The starting design is an antibody Fv set against a STAS domain-containing protein. All structures and binding effects described here are predicted by computation, and none has been measured.

Target: MTAFELPAIIDLDAIDAIRDRLADALEEGSVTVSGAGVERVSTNGLLLLVSAAETARRNHFEFAIATPSAAMGAAIERLGLSAQFSGMMRQ

Starting design: VH: QVQLVQSGAEVKKPGASVKVSCKASGYTFTKYMLHWVRQAPGQGLEWMGYIQPKIGATKYAQNFQDRVTMTRDTSISTAYMELSRLRSDDTAVYYCARDGGRRVGLAFDYWGQGTTVTVSS VL: DIVMSQSPSSLSASVGDRVTITCKSSQSLYDLLHDKNLLAWYQQKPGKSPKLLIYWASSRLSGVPDRFSGSGSGTDFTLTISSLQPEDFATYYCQQNKYDITFGQGTKLEIK

This is the structural model for those sequences.
């Protein structure tokens, strides 16, 4: 089980670091990320999280987003991704 | 030295079951997924499914969902594939293969030698 | 169900020739989490198990001769043998692992 916090701004500059941490963690097991501090997230940032969830599911690991911020929730809804995120959200 | 050694050839009648074993050595058995792939005579490769040895979780290809069971025994680093209700078109060589993880693009870096299963009346 | 279509189904070539085998997938194989294409190439000689040559579409496995190279992205991929050797007589398969695994139907390479 690996846990870490998502940065406040998830844009093109942040995506590579988040990708590397997620890919490394998902090699070892289930992963939980905190969305509490997220102030802004790009479309590719959200799609990266969906890709991580799909990878976890293929390997029979869990991927969860703990305490998603209001900004993250709004971005998910605005982009029509609510269904893709419903199974990974905590609280 | 990573090695996957499979059980010997089998001859079966239609309607029977076959259980093929794959013994792993040279690596930590529980750290890598194992896949099963078969090849009918003169044909290409057909994926059957995988097992994650640490927890025993499996996923089966749709064509085999009702007939295949994949298991493992971590105490002897051995995976098993059992195919039931055999038909003549199940005649094939059956391979186990290790998923080498991100280091090799989630590709199959080591394969067993293959187990020939012949189904004839 | 991702369809992997290889071309050609077979070919004959002479030692020293440059050989190109193509593989097309019915959907993109680019994986955002890994920032790579989940496409591999295997060589299989008669009576033997398949042998991994290329992963991530273009990365050569250690020990595979330099004459083998992979290229492409998305849906279109190519395996190239730059100077064919007698030991390269084999059938070659592409494989995707972004979804439930599927293989191309194979390309049989014969040496003239």
């Amino acid at each position: 089980m690996t846990a870490f916090e998502l940065p406040a701004i998830i844009d093109l500059d942040a995506i590579d670091a988040i990708r590397d941490r997620l890919a490394d963690a998902l090699e070892e097991g289930s992963v939980t990320v905190s969305g509490a501090g997220v102030e802004r997230v790009s479309t590719n940032g959200l799609l990266l999280l969906v890709s991580a969830a799909e990878t976890a599911r293929r390997n029979h690991f869990e991927f969860a987003i703990a305490t998603p911020s209001a900004a993250m929730g709004a971005a998910i809804e605005r982009l029509g991704l609510s269904a893709q995120f419903s199974g990974m959200m905590r609280q | 030295q990573v090695q996957l050694v499979q059980s010997g050839a089998e001859v079966k009648k239609p309607g029977a079951s076959v259980k093929v074993s794959c013994k792993a050595s040279g690596y930590t058995f529980t750290k890598y997924m194992l896949h099963w792939v078969r090849q009918a005579p003169g044909q290409g490769l057909e994926w059957m499914g995988y097992i994650q040895p640490k927890i025993g979780a499996t996923k089966y290809a749709q064509n085999f969902q009702d007939r295949v069971t994949m298991t493992r025994d971590t105490s002897i680093s051995t995976a098993y594939m059992e195919l039931s209700r055999l038909r003549s078109d199940d005649t094939a060589v059956y391979y186990c293969a290790r998923d080498g993880g991100r280091r090799v693009g989630l590709a199959f870096d080591y394969w067993g030698q293959g187990t020939t299963v012949t189904v004839s009346s | 169900d991702i369809v992997m279509s290889q071309s050609p189904s077979s070919l004959s070539a002479s030692v020293g020739d440059r050989v190109t085998i193509t593989c097309k997938s019915s959907q993109s194989l680019y994986d955002l989490l890994h920032d790579k294409n989940l496409l591999a190439w295997y060589q299989q000689k008669p009576g033997k198990s398949p042998k991994l040559l290329i992963y991530w579409a273009s990365s050569r496995l250690s020990g595979v001769p330099d004459r083998f190279s992979g290229s492409g992205s998305g849906t279109d991929f190519t395996l190239t043998i730059s100077s064919l050797q007698p030991e390269d007589f084999a059938t070659y398969y592409c494989q995707q692992n972004k979804y439930d695994i599927t293989f191309g139907q194979g390309t049989k390479l014969e040496i003239k």

Numbering is sequential along each chain. Light-chain CDR-L1 lays Leu32 and Leu33 on a largely nonpolar patch of the target's helices, while heavy-chain Arg102, in CDR-H3, forms a salt bridge with target Asp24. Heavy-chain CDR-H2 gathers around target Arg58, Asn59 and His60, where a helix runs out into a loop.

## Light-chain Leu33→Asn

Light-chain Leu33 nestles among target Leu22, Ala23, Leu48, Ser51, Ala52 and Thr55, its backbone hydrogen-bonded to Ser51. With asparagine, the modelled interface deteriorates sharply, and the starting sequence remains the working design. The variant cannot be placed reliably on the target, so there are no new contacts to inspect. An amide probably gives up its water here without finding enough polar partners.

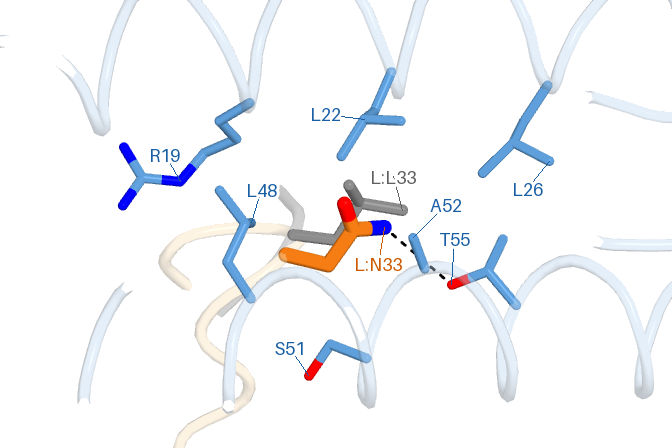
Light-chain Leu33→Asn, with the old side chain gray, the new one orange and target residues, including Leu22, Leu48 and Ser51, blue. Each close-up shows one of several predicted models, with close polar atoms joined by dashes; the text follows the consensus of the predictions, so the two can differ.

## Heavy-chain Arg103→Ser / light-chain Leu32→Phe

Heavy-chain Arg103 has no consistent partner, while light-chain Leu32 rests on target Leu47 and Leu48 and makes a backbone hydrogen bond to Arg19. The pair is predicted to be strongly beneficial, and both mutations are kept.

Ser103 is equally unengaged. Phe32 retains the backbone bond and covers target Asn44 and Leu47, and heavy-chain Arg102 gains a salt bridge to target Glu27. The broad ring may suit the helix surface, or removing a neighboring positive charge may help Arg102 settle, but the contributions cannot be separated.

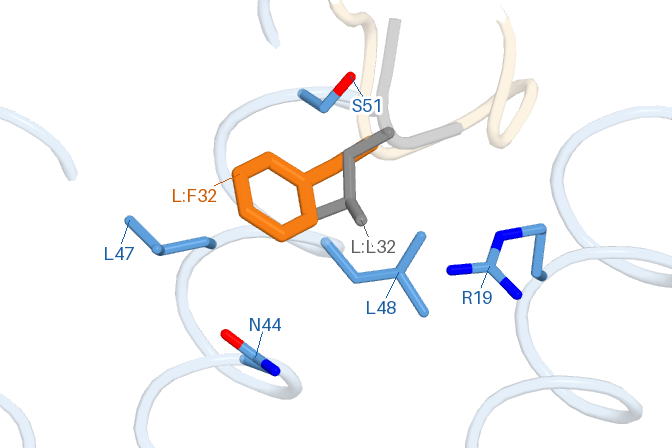
Light-chain Leu32→Phe beside target Arg19, Asn44, Leu47 and Leu48.

## Heavy-chain Ile55→Leu

Heavy-chain Ile55 only grazes target His60. The leucine variant is predicted to bind worse and is dropped. Leucine finds no lasting contact, though losing so faint a touch hardly explains the result.

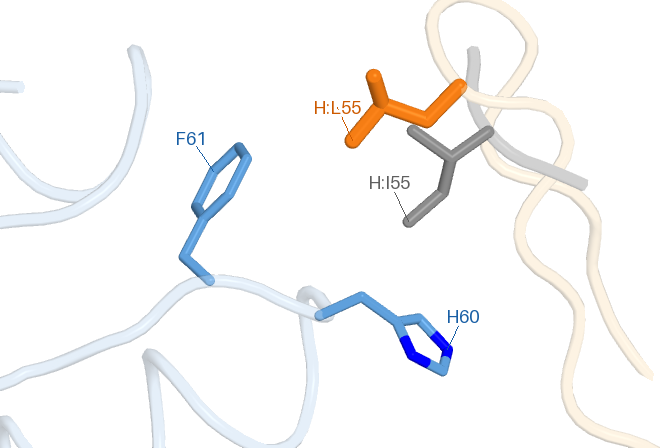
Heavy-chain Ile55→Leu near target His60 and Phe61.

## Heavy-chain Ala57→Gly

Heavy-chain Ala57 lies against target His60. Without its methyl group the modelled interaction gets stronger, so glycine joins the working design. Gly57 just brushes His60, which regains a hydrogen bond to the backbone of heavy-chain Thr58, seen in the starting design, and loses one to heavy-chain Tyr50. Extra room or backbone freedom may let the loop sit more comfortably around the histidine.

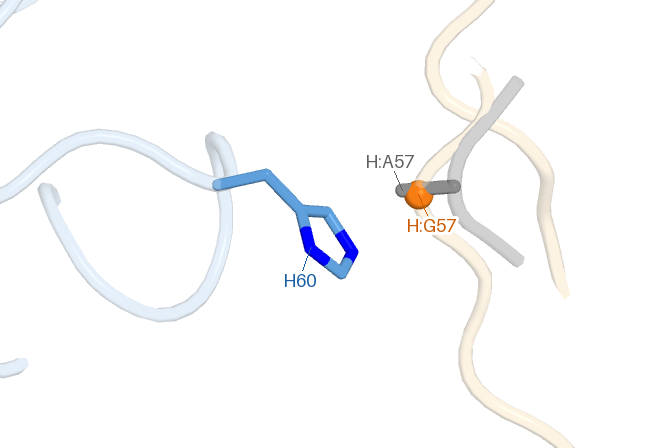
Heavy-chain Ala57→Gly next to target His60.

## Heavy-chain Gln52→Asn

In the working design, heavy-chain Gln52 leans on target His60. Shortening it by one methylene is predicted to be neutral, and glutamine stays. Asn52 hydrogen-bonds to the backbone of target Asn59 instead, apparently an even trade for the packing.

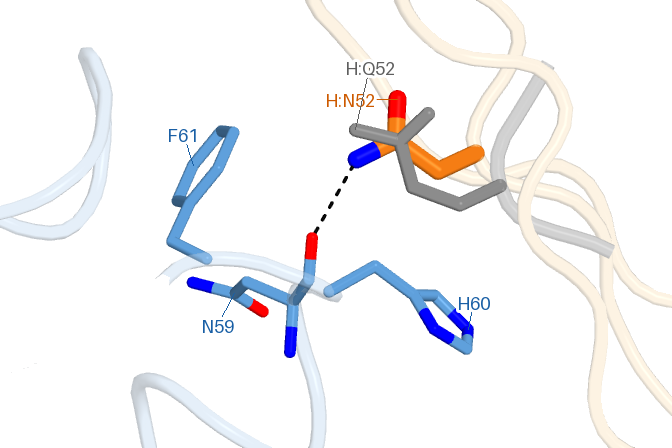
Heavy-chain Gln52→Asn with target Asn59, His60 and Phe61.

## Heavy-chain Gln52→Lys / light-chain Leu33→Thr

Heavy-chain Gln52 touches target His60, and light-chain Leu33 spans target Leu22, Ala23, Ser51, Ala52 and Thr55. Changing both is computed to be highly unfavorable, and neither mutation is kept. No dependable binding arrangement emerges. Threonine may be too short and polar for the helical patch, in line with the asparagine result, but the lysine could also contribute.

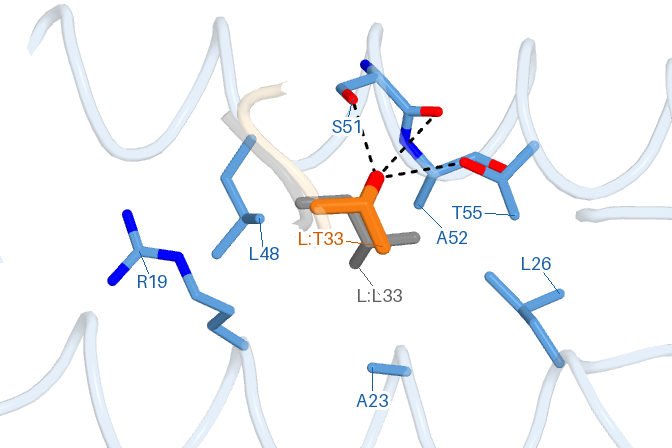
Light-chain Leu33→Thr among target Ala23, Ser51, Ala52 and Thr55.

## Light-chain Asp35→Tyr

Light-chain Asp35 sits against target Arg19. The modelled interaction gets much weaker with tyrosine, so aspartate is retained.

Tyr35 still touches Arg19 and adds a hydrogen bond to target Asp16. However, the backbone bonds from light-chain Phe32 to target Arg19 and from heavy-chain Arg102 to target Glu27 disappear, and light-chain Asp31 comes close to the like-charged target Glu54. The bulky ring probably shifts the whole fit, at a cost that new hydrogen bonds do not repay. Losing a negative charge beside Arg19 may hurt too.

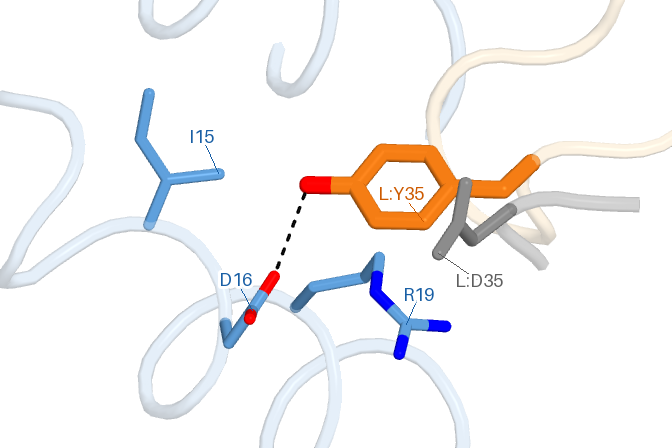
Light-chain Asp35→Tyr near target Ile15, Asp16 and Arg19.

## Heavy-chain Gly57→Ala / Ser103→Glu

Heavy-chain Gly57 skims target His60, and Ser103 has no regular contact. This variant is predicted to be deleterious and is set aside.

Ala57 presses on His60 again, and the histidine's hydrogen bond switches from heavy-chain Thr58 back to Tyr50. Glu103 finds no partner, while its neighbor Arg102 loses the backbone bond to target Glu27. Undoing the glycine is a plausible cause, although an added acid near an acidic stretch of the target could matter as well.

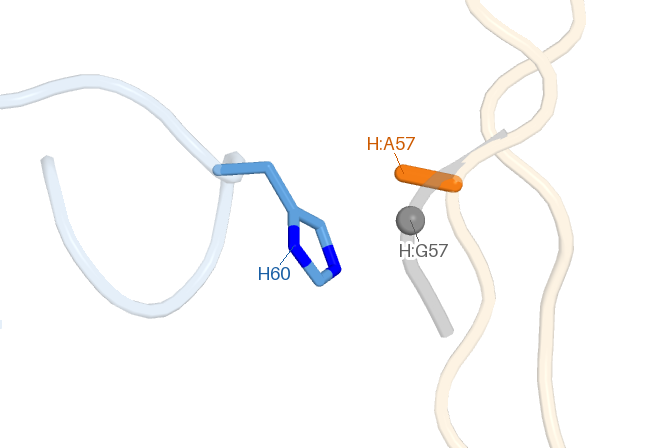
Heavy-chain Gly57→Ala beside target His60.

## Heavy-chain Ile55→Asn

Heavy-chain Ile55 by now rests against target His60. The modelled interface improves with asparagine, which is carried forward.

Asn55 hydrogen-bonds to the His60 backbone. Nearby, heavy-chain Gln52 bonds to the backbone of target Asn59, and heavy-chain Lys54 engages target Glu28 through both a salt bridge and a bond to its backbone, though heavy-chain Arg102 loses its salt bridge to target Glu27. A short amide can satisfy a loop's backbone as neither isoleucine nor leucine can, and this may help position the rest of CDR-H2.

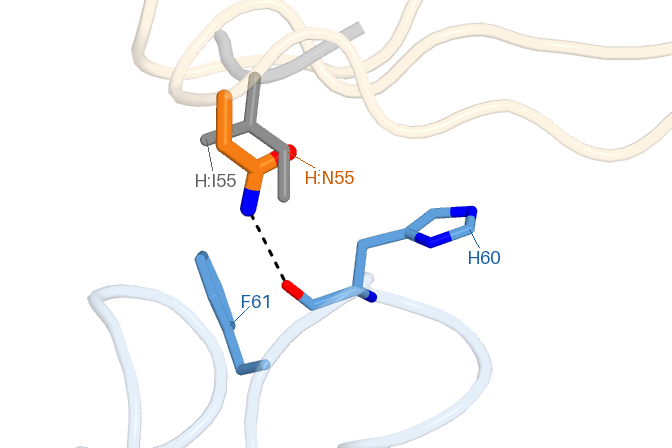
Heavy-chain Ile55→Asn with target His60 and Phe61.

## Heavy-chain Gly57→Ala

Heavy-chain Gly57, still in only glancing contact with target His60, now changes alone. Alanine is computed to be unfavorable, so glycine stays. The methyl group restores packing against His60, but the salt bridge from heavy-chain Lys54 to target Glu28 is lost. Even this small side chain seems to disturb how the loop sits.

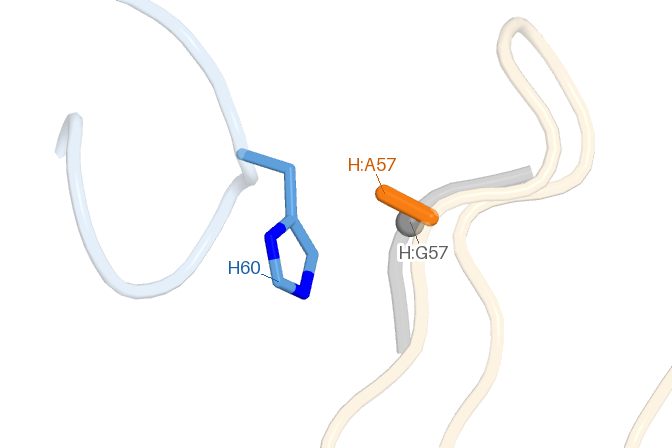
Heavy-chain Gly57→Ala and target His60.

## Light-chain Leu33→Ile

Light-chain Leu33 occupies its helical patch, now with backbone bonds to both target Arg19 and Ser51. Its isomer is predicted to bind worse and is not adopted. Ile33 keeps the same packing partners and adds target Leu48, yet loses the Arg19 bond. Branching next to the backbone probably alters the fit, suggesting that shape matters here as well as hydrophobicity.

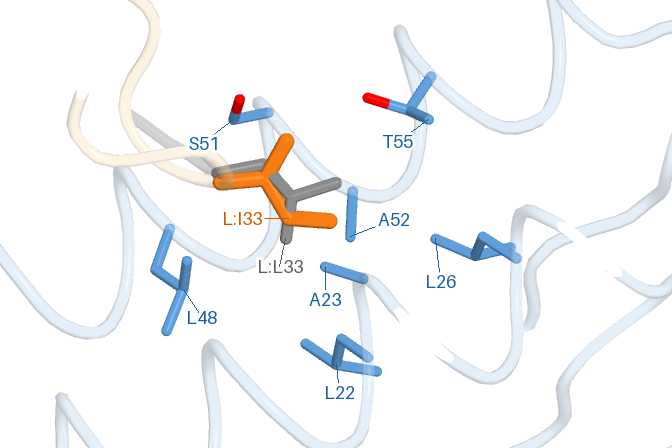
Light-chain Leu33→Ile among target Leu22, Ala23, Leu48 and Ser51.

## Heavy-chain Met33→Gln / Asn55→Arg

Heavy-chain Met33 lies on target Asn59, and heavy-chain Asn55 bonds to the backbone of target His60. With both replaced, the modelled interface deteriorates, leaving the working design unchanged.

Gln33 hydrogen-bonds to target Asn59 and the Arg58 backbone, but Arg55 holds on to nothing. Heavy-chain Gln52 and Lys54 also lose their bonds to the target backbone. Removing Asn55 probably loosens the network that arrived with it, though the glutamine's own effect is unknown.

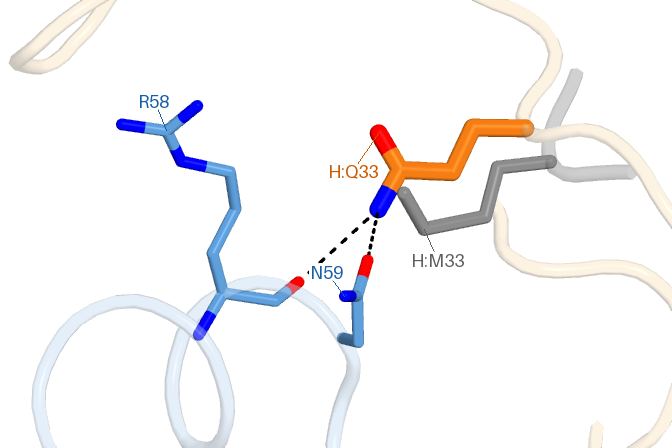
Heavy-chain Met33→Gln near target Arg58 and Asn59.

## Heavy-chain Leu106→Asp

Heavy-chain Leu106 scarcely reaches target Glu27. Aspartate is predicted to be deleterious, and leucine is kept. The new carboxylate lies close to that of Glu27, making repulsion the likely cause. Elsewhere, heavy-chain Lys54 loses its salt bridge and Thr58 its backbone bond.

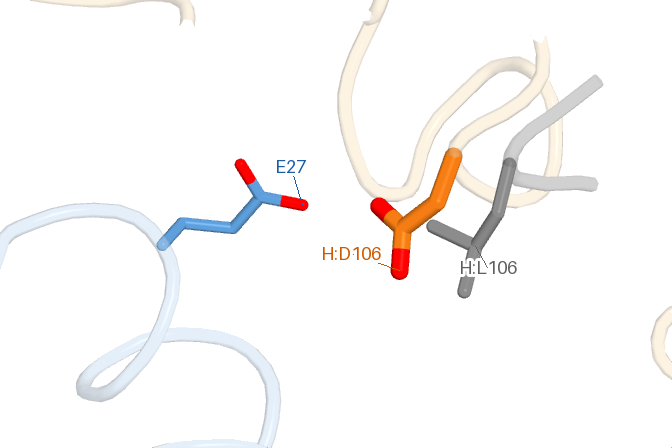
Heavy-chain Leu106→Asp beside target Glu27.

## Heavy-chain Lys54→Ile / Gly57→Ala

Heavy-chain Lys54 pairs with target Glu28 and lies along Phe61, while heavy-chain Gly57 lightly touches target His60. The double mutation is predicted to bind far worse and is discarded. Its placement is too uncertain for contacts to be read. Isoleucine cannot replace the lysine's polar bonds, which may compound the penalty already seen for alanine alone.

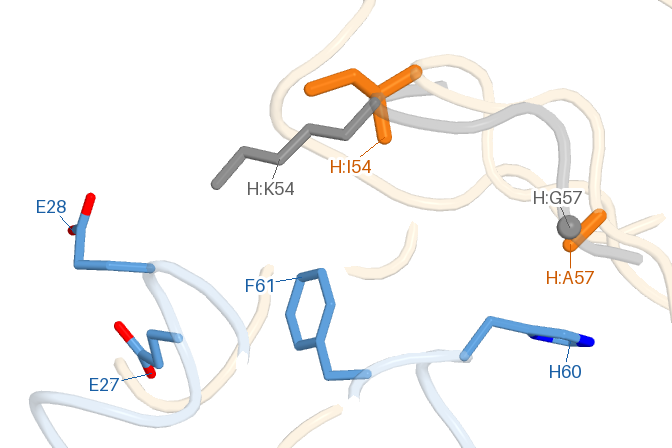
Heavy-chain Lys54→Ile / Gly57→Ala with target Glu28, His60 and Phe61.

## Heavy-chain Gly101→Tyr / light-chain Leu33→Gln

Heavy-chain Gly101 makes marginal contact with target Glu27, and light-chain Leu33 fills the patch around target Leu22 and Ala52. The modelled interaction gets far weaker, and neither mutation is carried forward. Again no trustworthy complex is obtained. Another polar replacement for Leu33 is the obvious suspect, but tyrosine could also crowd CDR-H3.

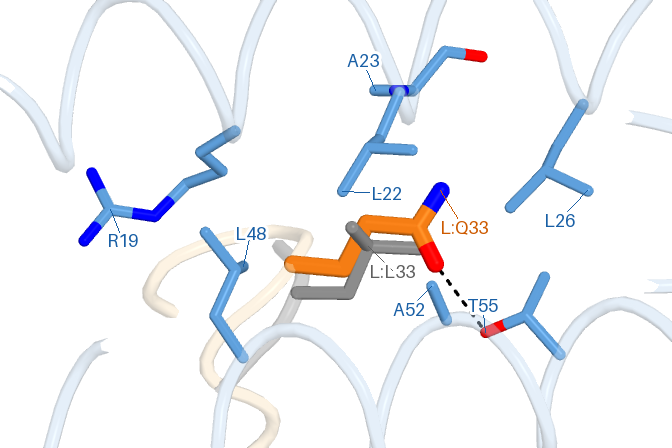
Light-chain Leu33→Gln among target Leu22, Ala23, Ala52 and Thr55.

## The final design and the target's preferences

The best design carries heavy-chain Ile55→Asn / Ala57→Gly / Arg103→Ser and light-chain Leu32→Phe. Its interface is modelled with confidence, and it is predicted to bind far better than the start.

Final design: VH: QVQLVQSGAEVKKPGASVKVSCKASGYTFTKYMLHWVRQAPGQGLEWMGYIQPKNGGTKYAQNFQDRVTMTRDTSISTAYMELSRLRSDDTAVYYCARDGGRSVGLAFDYWGQGTTVTVSS VL: DIVMSQSPSSLSASVGDRVTITCKSSQSLYDFLHDKNLLAWYQQKPGKSPKLLIYWASSRLSGVPDRFSGSGSGTDFTLTISSLQPEDFATYYCQQNKYDITFGQGTKLEIK

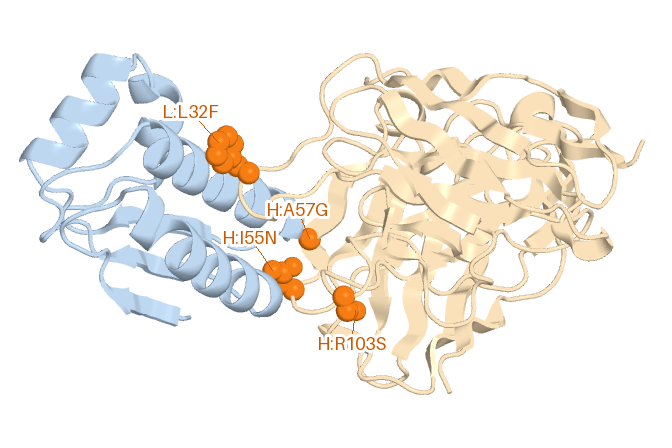
The final complex, with the target pale blue, the binder pale orange and side chains that differ from the start as orange spheres.

On the target's helices, the predictions favor leucine at light-chain 33, with backbone bonds to target Arg19 and Ser51, and a small acidic residue at light-chain 35 beside Arg19. Phenylalanine at light-chain 32 and serine at heavy-chain 103 are supported only as a pair.

Around target Arg58 to His60, they favor hydrogen bonds to the backbone, supplied by heavy-chain Tyr50, either amide at 52 and asparagine at 55, with glycine at 57 leaving room. The acidic target residues Asp24 and Glu28 are met by positive charges, heavy-chain Arg102 and Lys54.

They argue against polar or β-branched residues at light-chain 33, a bulky ring at light-chain 35, aliphatic side chains at heavy-chain 55, even a methyl at heavy-chain 57, and an acid facing target Glu27. An added local contact is not enough if the surrounding hydrogen bonds and salt bridges are lost in making it.